Designing a helical minibinder for an EARLY FLOWERING 4 domain protein

The target, an EARLY FLOWERING 4 domain-containing protein from ginger (Zingiber officinale): MEGGSGSAGQLDGKVMQTFQKSFVQVQSILDHNRVLINEINQNHESKVPDNLSRNVGLIRELNDNIRRVVDLYADLSVSFSKSMEADSGHKRSRQQG

The starting binder, 63 residues long: DDDDDDDDDDELLRKLERMIERMRELDRKLGRSISAGDGEEAMEIIRELLKLAAEVRRIARRL

Here is the predicted structure of the unmutated complex.
């Protein structure tokens, strides 16, 4: 019976939960942005004014989606750093950087 | 509305697409790094993802 539940290098359960939420959201957001880029390309190639006007909204949505990705990665970075600090915080002094 | 730079927009859109694909690949790599407990690699990948995200936003503003 192979459990595989070793504790070596195990991150905090809270960090893993945050990661799983972020991973699902980031994957969904990036997949949606692929769809947006494809649509923006089609509208751009059509040269039809109505389609070009739609691109303004699509590009804004793409930009907003990336901002959400930035926020998710920033949250993950903070959570990860806190987990590493709590685990080895006795030696972990900040490295100016 | 200035589509006299049609080639420039095509290039920006291709770059945008490539950067999104790279972000998806790096995000998958990040998941593996976290699962492996490699905190140093994970932080490096996060830094790279944030850099790409900033570039994507800059390109999108030029469109």
């Amino acid at each position: 019976m192979e459990g595989g539940s070793g504790s070596a290098g195990q991150l905090d359960g809270k960090v893993m939960q945050t990661f799983q939420k972020s991973f699902v959201q980031v994957q969904s957001i990036l997949d949606h942005n692929r769809v947006l880029i494809n649509e923006i390309n089609q509208n751009h190639e059509s040269k039809v004014p109505d389609n070009l006007s739609r691109n303004v909204g699509l590009i804004r949505e793409l930009n907003d989606n990336i901002r959400r990705v930035v926020d998710l990665y920033a949250d993950l970075s903070v959570s990860f750093s806190k987990s590493m600090e709590a685990d080895s915080g006795h030696k972990r002094s900040r490295q100016q950087g | 509305d200035d589509d006299d730079d049609d080639d420039d927009d095509d290039e920006l859109l291709r770059k945008l697409e490539r950067m999104i694909e790279r972000m998806r690949e790096l995000d998958r790599k990040l998941g593996r790094s976290i699962s492996a407990g490699d905190g140093e690699e994970a932080m490096e990948i996060i830094r790279e993802l944030l850099k790409l995200a900033a570039e994507v936003r800059r390109i999108a503003r030029r469109l």

The binder lays two helices against a long helical surface of the target. Its first helix meets target Phe19, Phe23, Leu30, Arg34 and Ile37, among others, and its second runs from target Phe80 past Tyr73 and Val70 to Ile66. Every structure and outcome here comes from computer prediction, with no laboratory measurement of binding.

Replacements always refer to the binder. Each design is built on and compared with the reference, the best design so far, which is initially the starting binder.

Q: Binder Leu13 rests on target Ile40 and His44, Ile46 on target Tyr73 and Leu76, and Leu50 on target Val70 and Tyr73. What does L13I/I46S/L50F do?

A: It gives a predicted loss, and the binder cannot be placed reliably. Serine may strip away useful nonpolar surface, but the three effects cannot be separated.

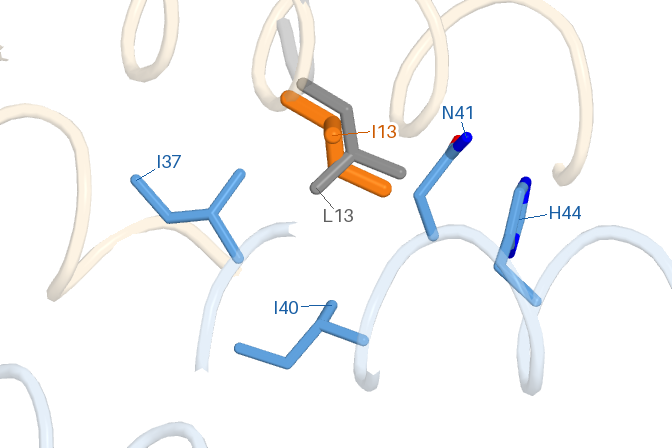
L13I near target Ile37, Ile40, Asn41 and His44, with the old side chain gray, the new one orange and target residues blue. Only one of the repeated predictions is pictured each time, with dashes for its possible hydrogen bonds; a bond that most other predictions lack is treated as absent in the text.

Q: Binder Met23 touches target Leu30, Met43 touches target Phe80, and Ala54 has no steady partner. How does M23D/M43L/A54K fare?

A: The predicted effect is positive, and this becomes the reference. Asp23 keeps target Leu30 and hydrogen-bonds to target Tyr73, whose hydroxyl suits a carboxylate. Leu43 touches target Phe80 and Ser81, and Lys54 reaches target Val70. Binder Ile34, Leu50 and Ala53 also gain contacts, while a few along the first helix disappear. Any of the replacements could be responsible.

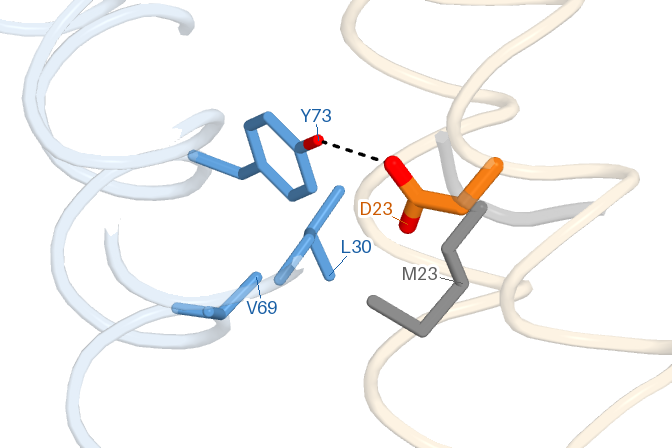
M23D with target Leu30, Val69 and Tyr73.

Q: Binder Ala53, in the second helix, sits against target Val70 and Tyr73. What happens with A53L?

A: A large predicted loss follows, with no dependable pose. The helices probably approach too closely here to admit more than a small side chain.

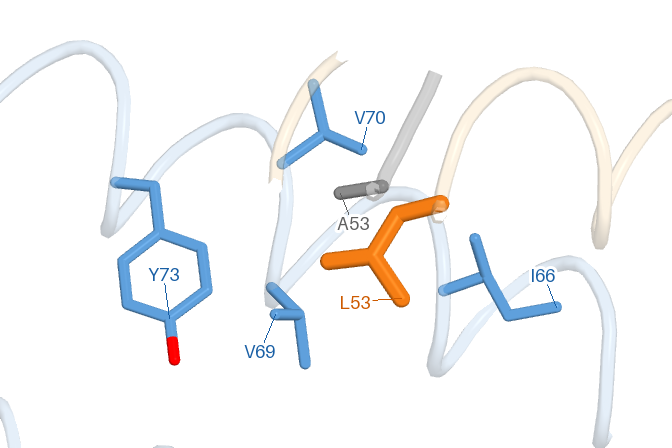
A53L with target Ile66, Val69, Val70 and Tyr73.

Q: Binder Leu13 now contacts target Ile40 and Asn41, Leu43 contacts target Phe80 and Ser81, and Arg61 makes a backbone hydrogen bond with target Asn63. What about L13M/L43I/R61N?

A: It ranks far lower, and its placement is uncertain. Isoleucine branches close to the backbone and may fit differently from leucine, though nothing singles it out.

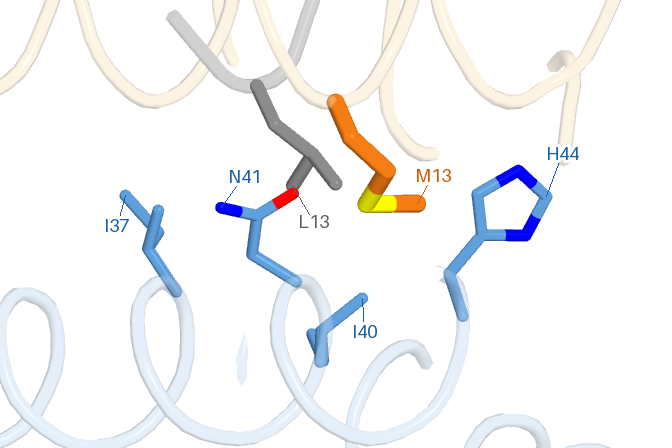
L13M with target Ile37, Ile40, Asn41 and His44.

Q: What does L43W alone do, where binder leucine meets target Phe80 and Ser81?

A: It is computed to be strongly unfavorable. Tryptophan keeps both partners and adds target Ser77, so touching more residues is no guarantee of a better fit. Its rigid double ring may be too bulky.

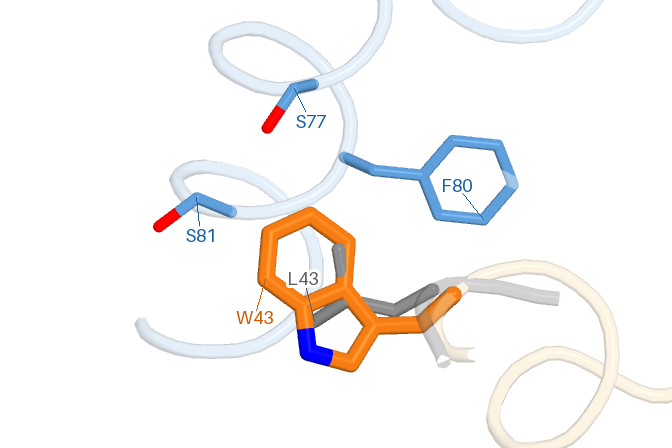
L43W with target Ser77, Phe80 and Ser81.

Q: Binder Asp10 grazes target Asn41 and His44, Leu43 meets target Phe80 and Ser81, and Arg57 lies on target Ile66 and Val70, near positively charged Arg67. How does D10E/L43Y/R57L compare?

A: It scores far below the reference. Glu10 approaches the like charge of target Glu45, Tyr43 extends to target Met84, and Leu57 keeps only target Ile66. Binder Asp27 loses its hydrogen bond to target Gln27. Repulsion or another large ring at 43 could contribute.

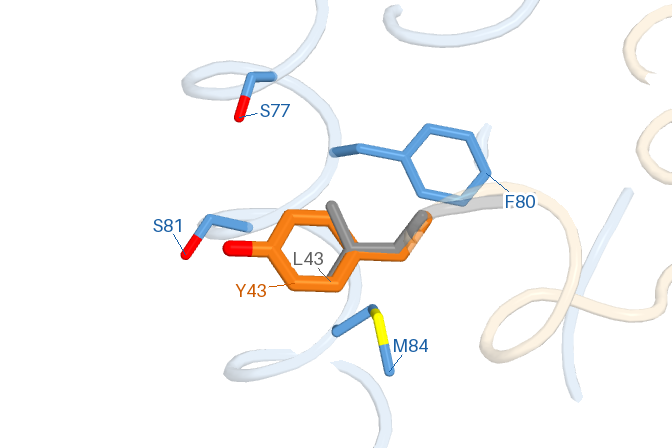
L43Y with target Ser77, Phe80, Ser81 and Met84.

Q: Binder Ala53 and Arg57 share target Val70, and also touch target Tyr73 and Ile66, respectively. What follows from A53I/R57V?

A: The predicted loss is large, and no trustworthy pose emerges. Crowding at 53 would fit the leucine result, although Val57 may add to it.

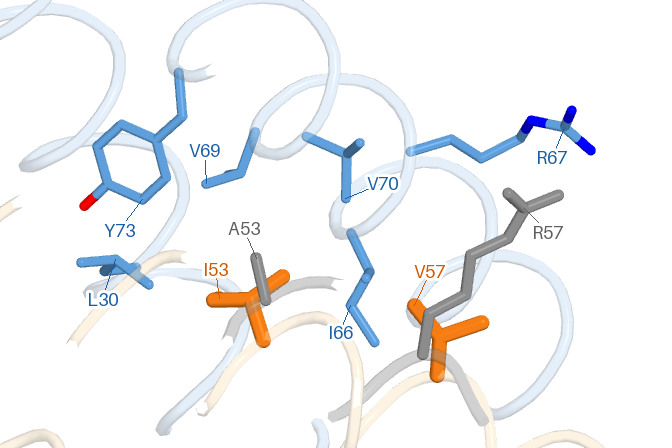
A53I/R57V with target Ile66, Arg67, Val70 and Tyr73.

Q: Binder Leu50 nestles among target Val70, Tyr73 and Ala74. What is the effect of L50F by itself?

A: The predicted effect is negative. Phenylalanine has the same partners, so contacts alone do not explain it; a flat ring may simply match this surface less well.

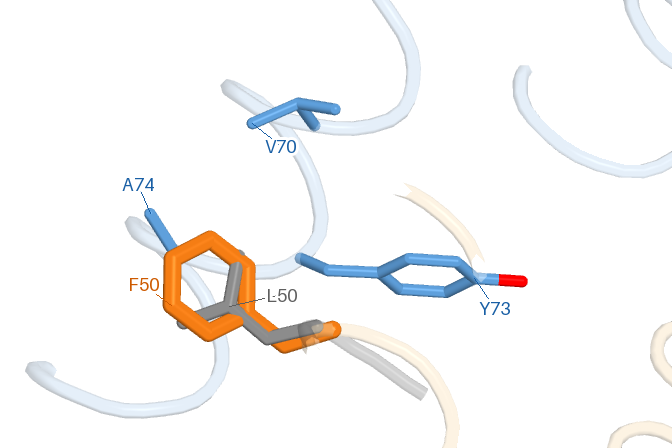
L50F with target Val70, Tyr73 and Ala74.

Q: Binder Leu13 touches target Ile40 and Asn41, Lys54 touches target Val70, and Arg57 touches target Ile66 and Val70. How does L13I/K54L/R57V rank?

A: Far lower, with the binding position unresolved. Isoleucine and valine favor helices less than the residues they replace, which is one possible cause.

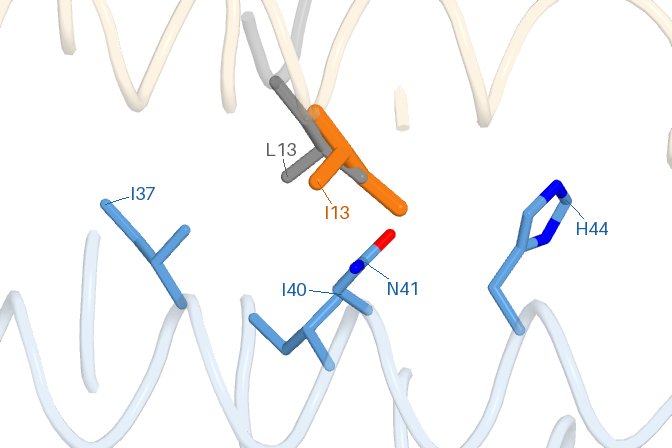
L13I with target Ile37, Ile40, Asn41 and His44.

Q: Binder Arg24 forms a salt bridge with target Asp31 while lying against target Arg34, and the terminal Leu63 covers target Ile59. What does R24H/L63T bring?

A: A large predicted loss, without a reliable pose. Short, mostly neutral histidine is unlikely to keep the salt bridge, and threonine offers less nonpolar surface. Either could matter.

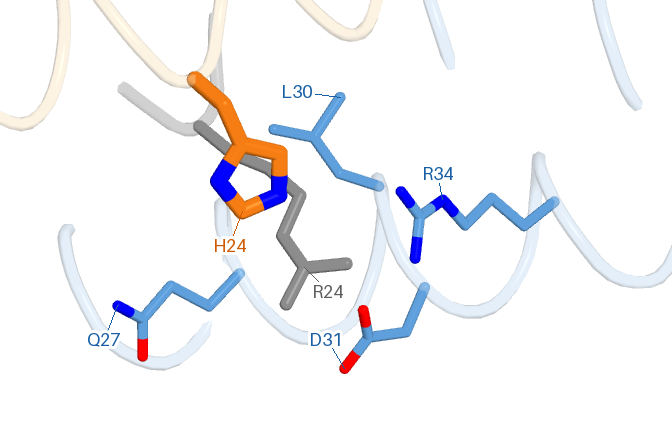
R24H with target Gln27, Leu30, Asp31 and Arg34.

Q: Binder Leu49 leans on target Tyr73. What happens with L49A?

A: The design scores below the reference. Alanine still touches the tyrosine, and a few contacts appear elsewhere, but a methyl group presumably covers less of the ring.

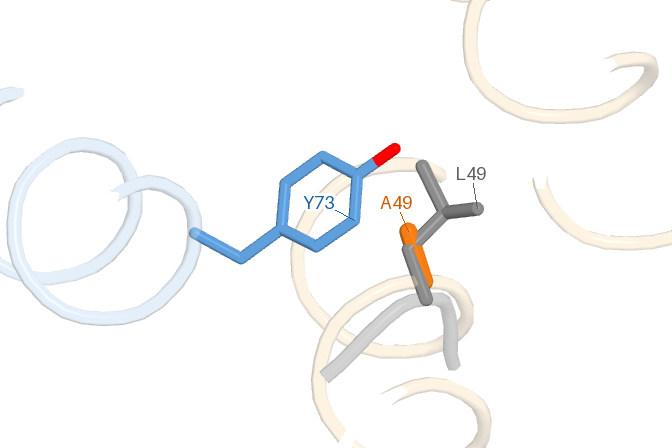
L49A with target Tyr73.

Q: Binder Ile34 contacts target Met16, Phe19 and Phe80; Leu50 contacts target Val70, Tyr73 and Ala74; and Leu63 contacts target Ile59. What about I34P/L50Y/L63I?

A: This is computed to be highly unfavorable, and the pose is uncertain. Proline may distort the end of the first helix, and tyrosine puts a ring at 50 again.

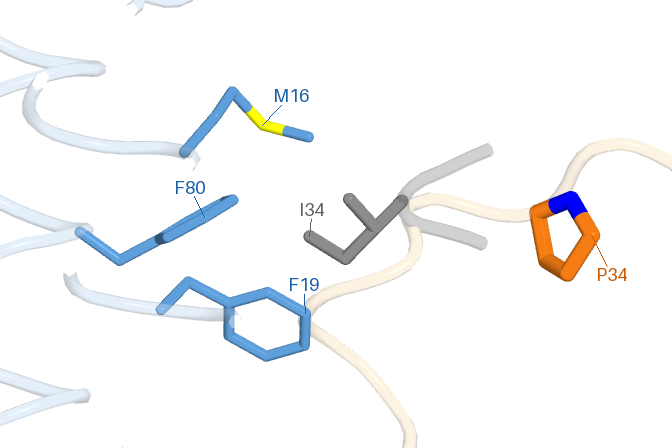
I34P, overlaid on the earlier design's pose, with target Met16, Phe19 and Phe80.

Q: Binder Glu40 brushes target Met84, Ala42 touches target Phe80, and Arg57 lies on target Ile66 and Val70. How does E40F/A42L/R57K fare?

A: It ranks much lower. Phe40 still only skims target Met84, Leu42 adds target Phe19, and Lys57 keeps just target Ile66. Binder Ile34 loses target Phe80, and binder Asp27 its bond to target Gln27. Leu42 may crowd its neighbors, but it is not tested alone.

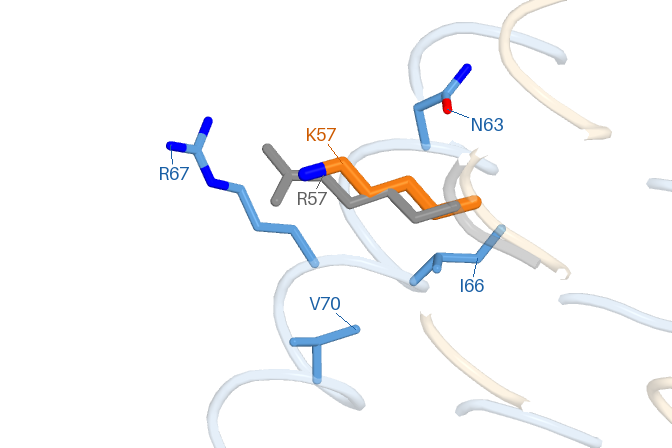
R57K with target Asn63, Ile66, Arg67 and Val70.

Q: Binder Val56, late in the second helix, touches target Ile66. What does V56M do?

A: It yields a predicted gain and becomes the reference. The partner is unchanged, so the reason is uncertain: flexible methionine may mold better to the isoleucine, and it also favors helices more than valine does.

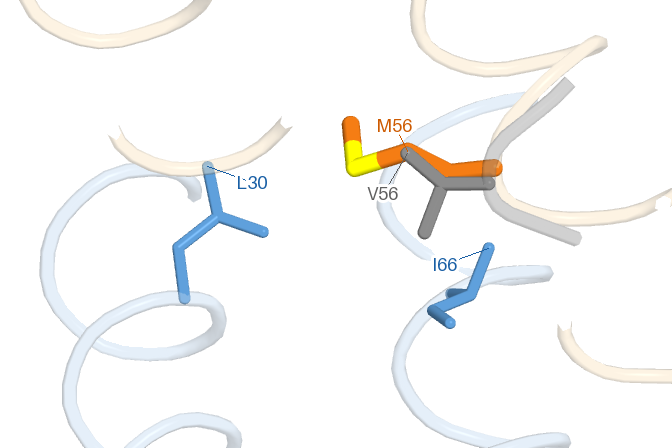
V56M with target Leu30 and Ile66.

Q: Binder Asp10 grazes target Asn41, and Ile34 rests among target Met16, Phe19 and Phe80. How does D10R/I34V compare?

A: It scores above the reference and takes its place. Val34 keeps all three partners, while Arg10 lightly touches target Glu45. A positive charge near that glutamate or a trimmer side chain at 34 might explain it.

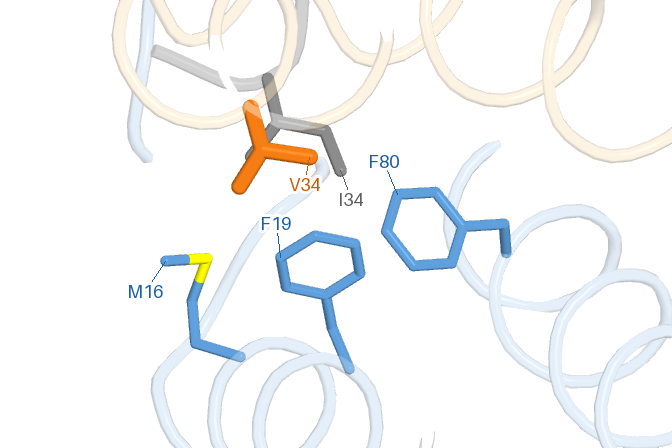
I34V with target Met16, Phe19 and Phe80.

Q: Binder Glu17 lies on target Ile37, while Asp9 and Glu21 have no steady partners. What comes of D9S/E17S/E21D?

A: The predicted effect is about neutral, so the reference stays. Ser9 and Ser17 only brush target His44 and Ile37, respectively, and Asp21 forms a salt bridge with target Arg34. That bridge may be too exposed to add much, or may offset lost packing.

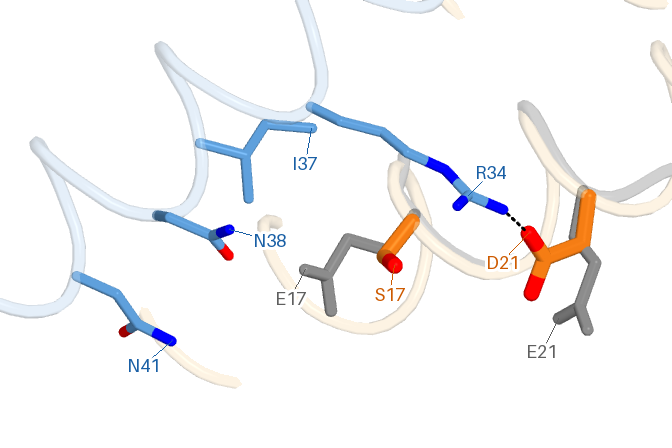
E17S/E21D with target Arg34, Ile37, Asn38 and Asn41.

Q: Binder Arg57 now touches target Ile66 and Arg67, and Arg61 has its backbone hydrogen bond with target Asn63. What does R57L/R61Q do?

A: It ranks about level and is not kept. Leu57 retains target Ile66, and binder Arg10 gains a salt bridge with target Glu45. Gln61 preserves the backbone bond, which probably needs no particular side chain.

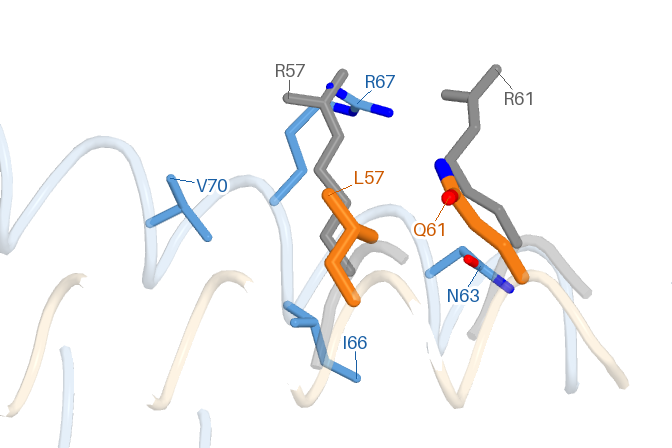
R57L/R61Q with target Asn63, Ile66, Arg67 and Val70.

Q: Binder Glu40, at the start of the second helix, now rests on target Met84. What about E40R?

A: There is little predicted change, and the reference stands. Arginine makes only glancing contact with the methionine, suggesting that charge matters little at this edge.

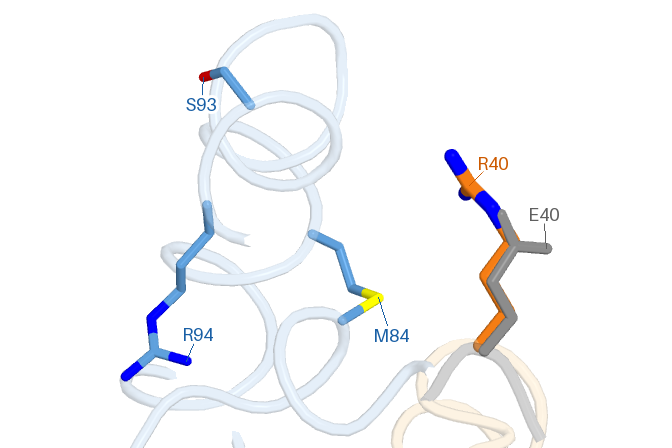
E40R with target Met84, Ser93 and Arg94.

Q: What does R57L do alone, where binder arginine meets target Ile66 and Arg67?

A: It scores about the same and is not carried forward. Leucine keeps both partners, so arginine's charge seems dispensable here. In hindsight, the loss with D10E/L43Y/R57L more likely comes from the other two replacements, although the reference differs.

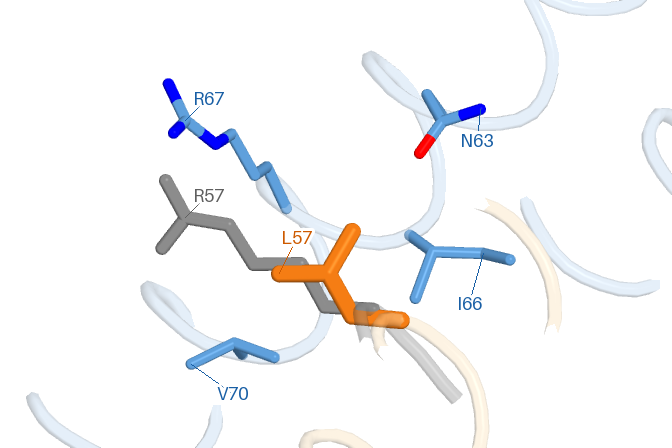
R57L with target Asn63, Ile66, Arg67 and Val70.

The best design carries D10R/M23D/I34V/M43L/A54K/V56M. It ranks far higher than the starting binder, and its interface is predicted with confidence.

Its sequence: DDDDDDDDDRELLRKLERMIERDRELDRKLGRSVSAGDGEEALEIIRELLKLAKEMRRIARRL

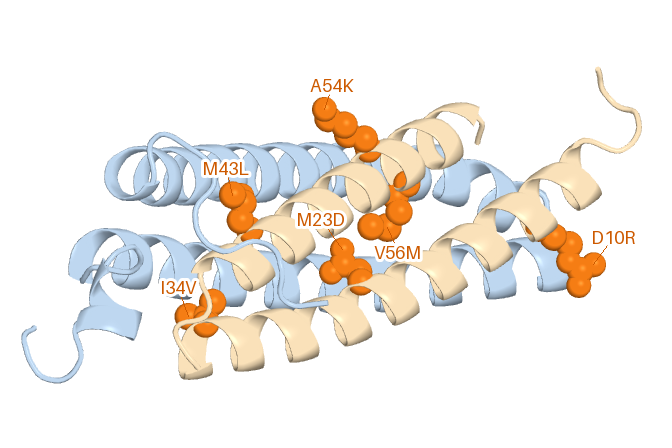
The final complex, with the target pale blue, the binder pale orange and side chains that differ from the start as orange spheres.

The predictions favor a nonpolar stripe of well-sized side chains along the binder's second helix. Leu43 and Ile46 cover target Phe80, Leu49, Leu50 and a small Ala53 surround target Tyr73, and Met56 meets target Ile66. Single replacements support the choices at 43, 49, 50, 53 and 56 most directly.

On the first helix, the favored design sets Val34 against target Met16, Phe19 and Phe80, hydrogen-bonds Asp23 and Asp27 to target Tyr73, and pairs Arg24 with target Asp31. These features, like Arg10 and Lys54, are never tested in isolation. Binder position 40 accepts either charge, and 57 accepts arginine or leucine.

The predictions argue against enlarging binder Ala53, shrinking Leu49 to alanine, or placing aromatic rings at 43 or 50. On this target, a side chain's fit appears to count for more than the number of residues it reaches.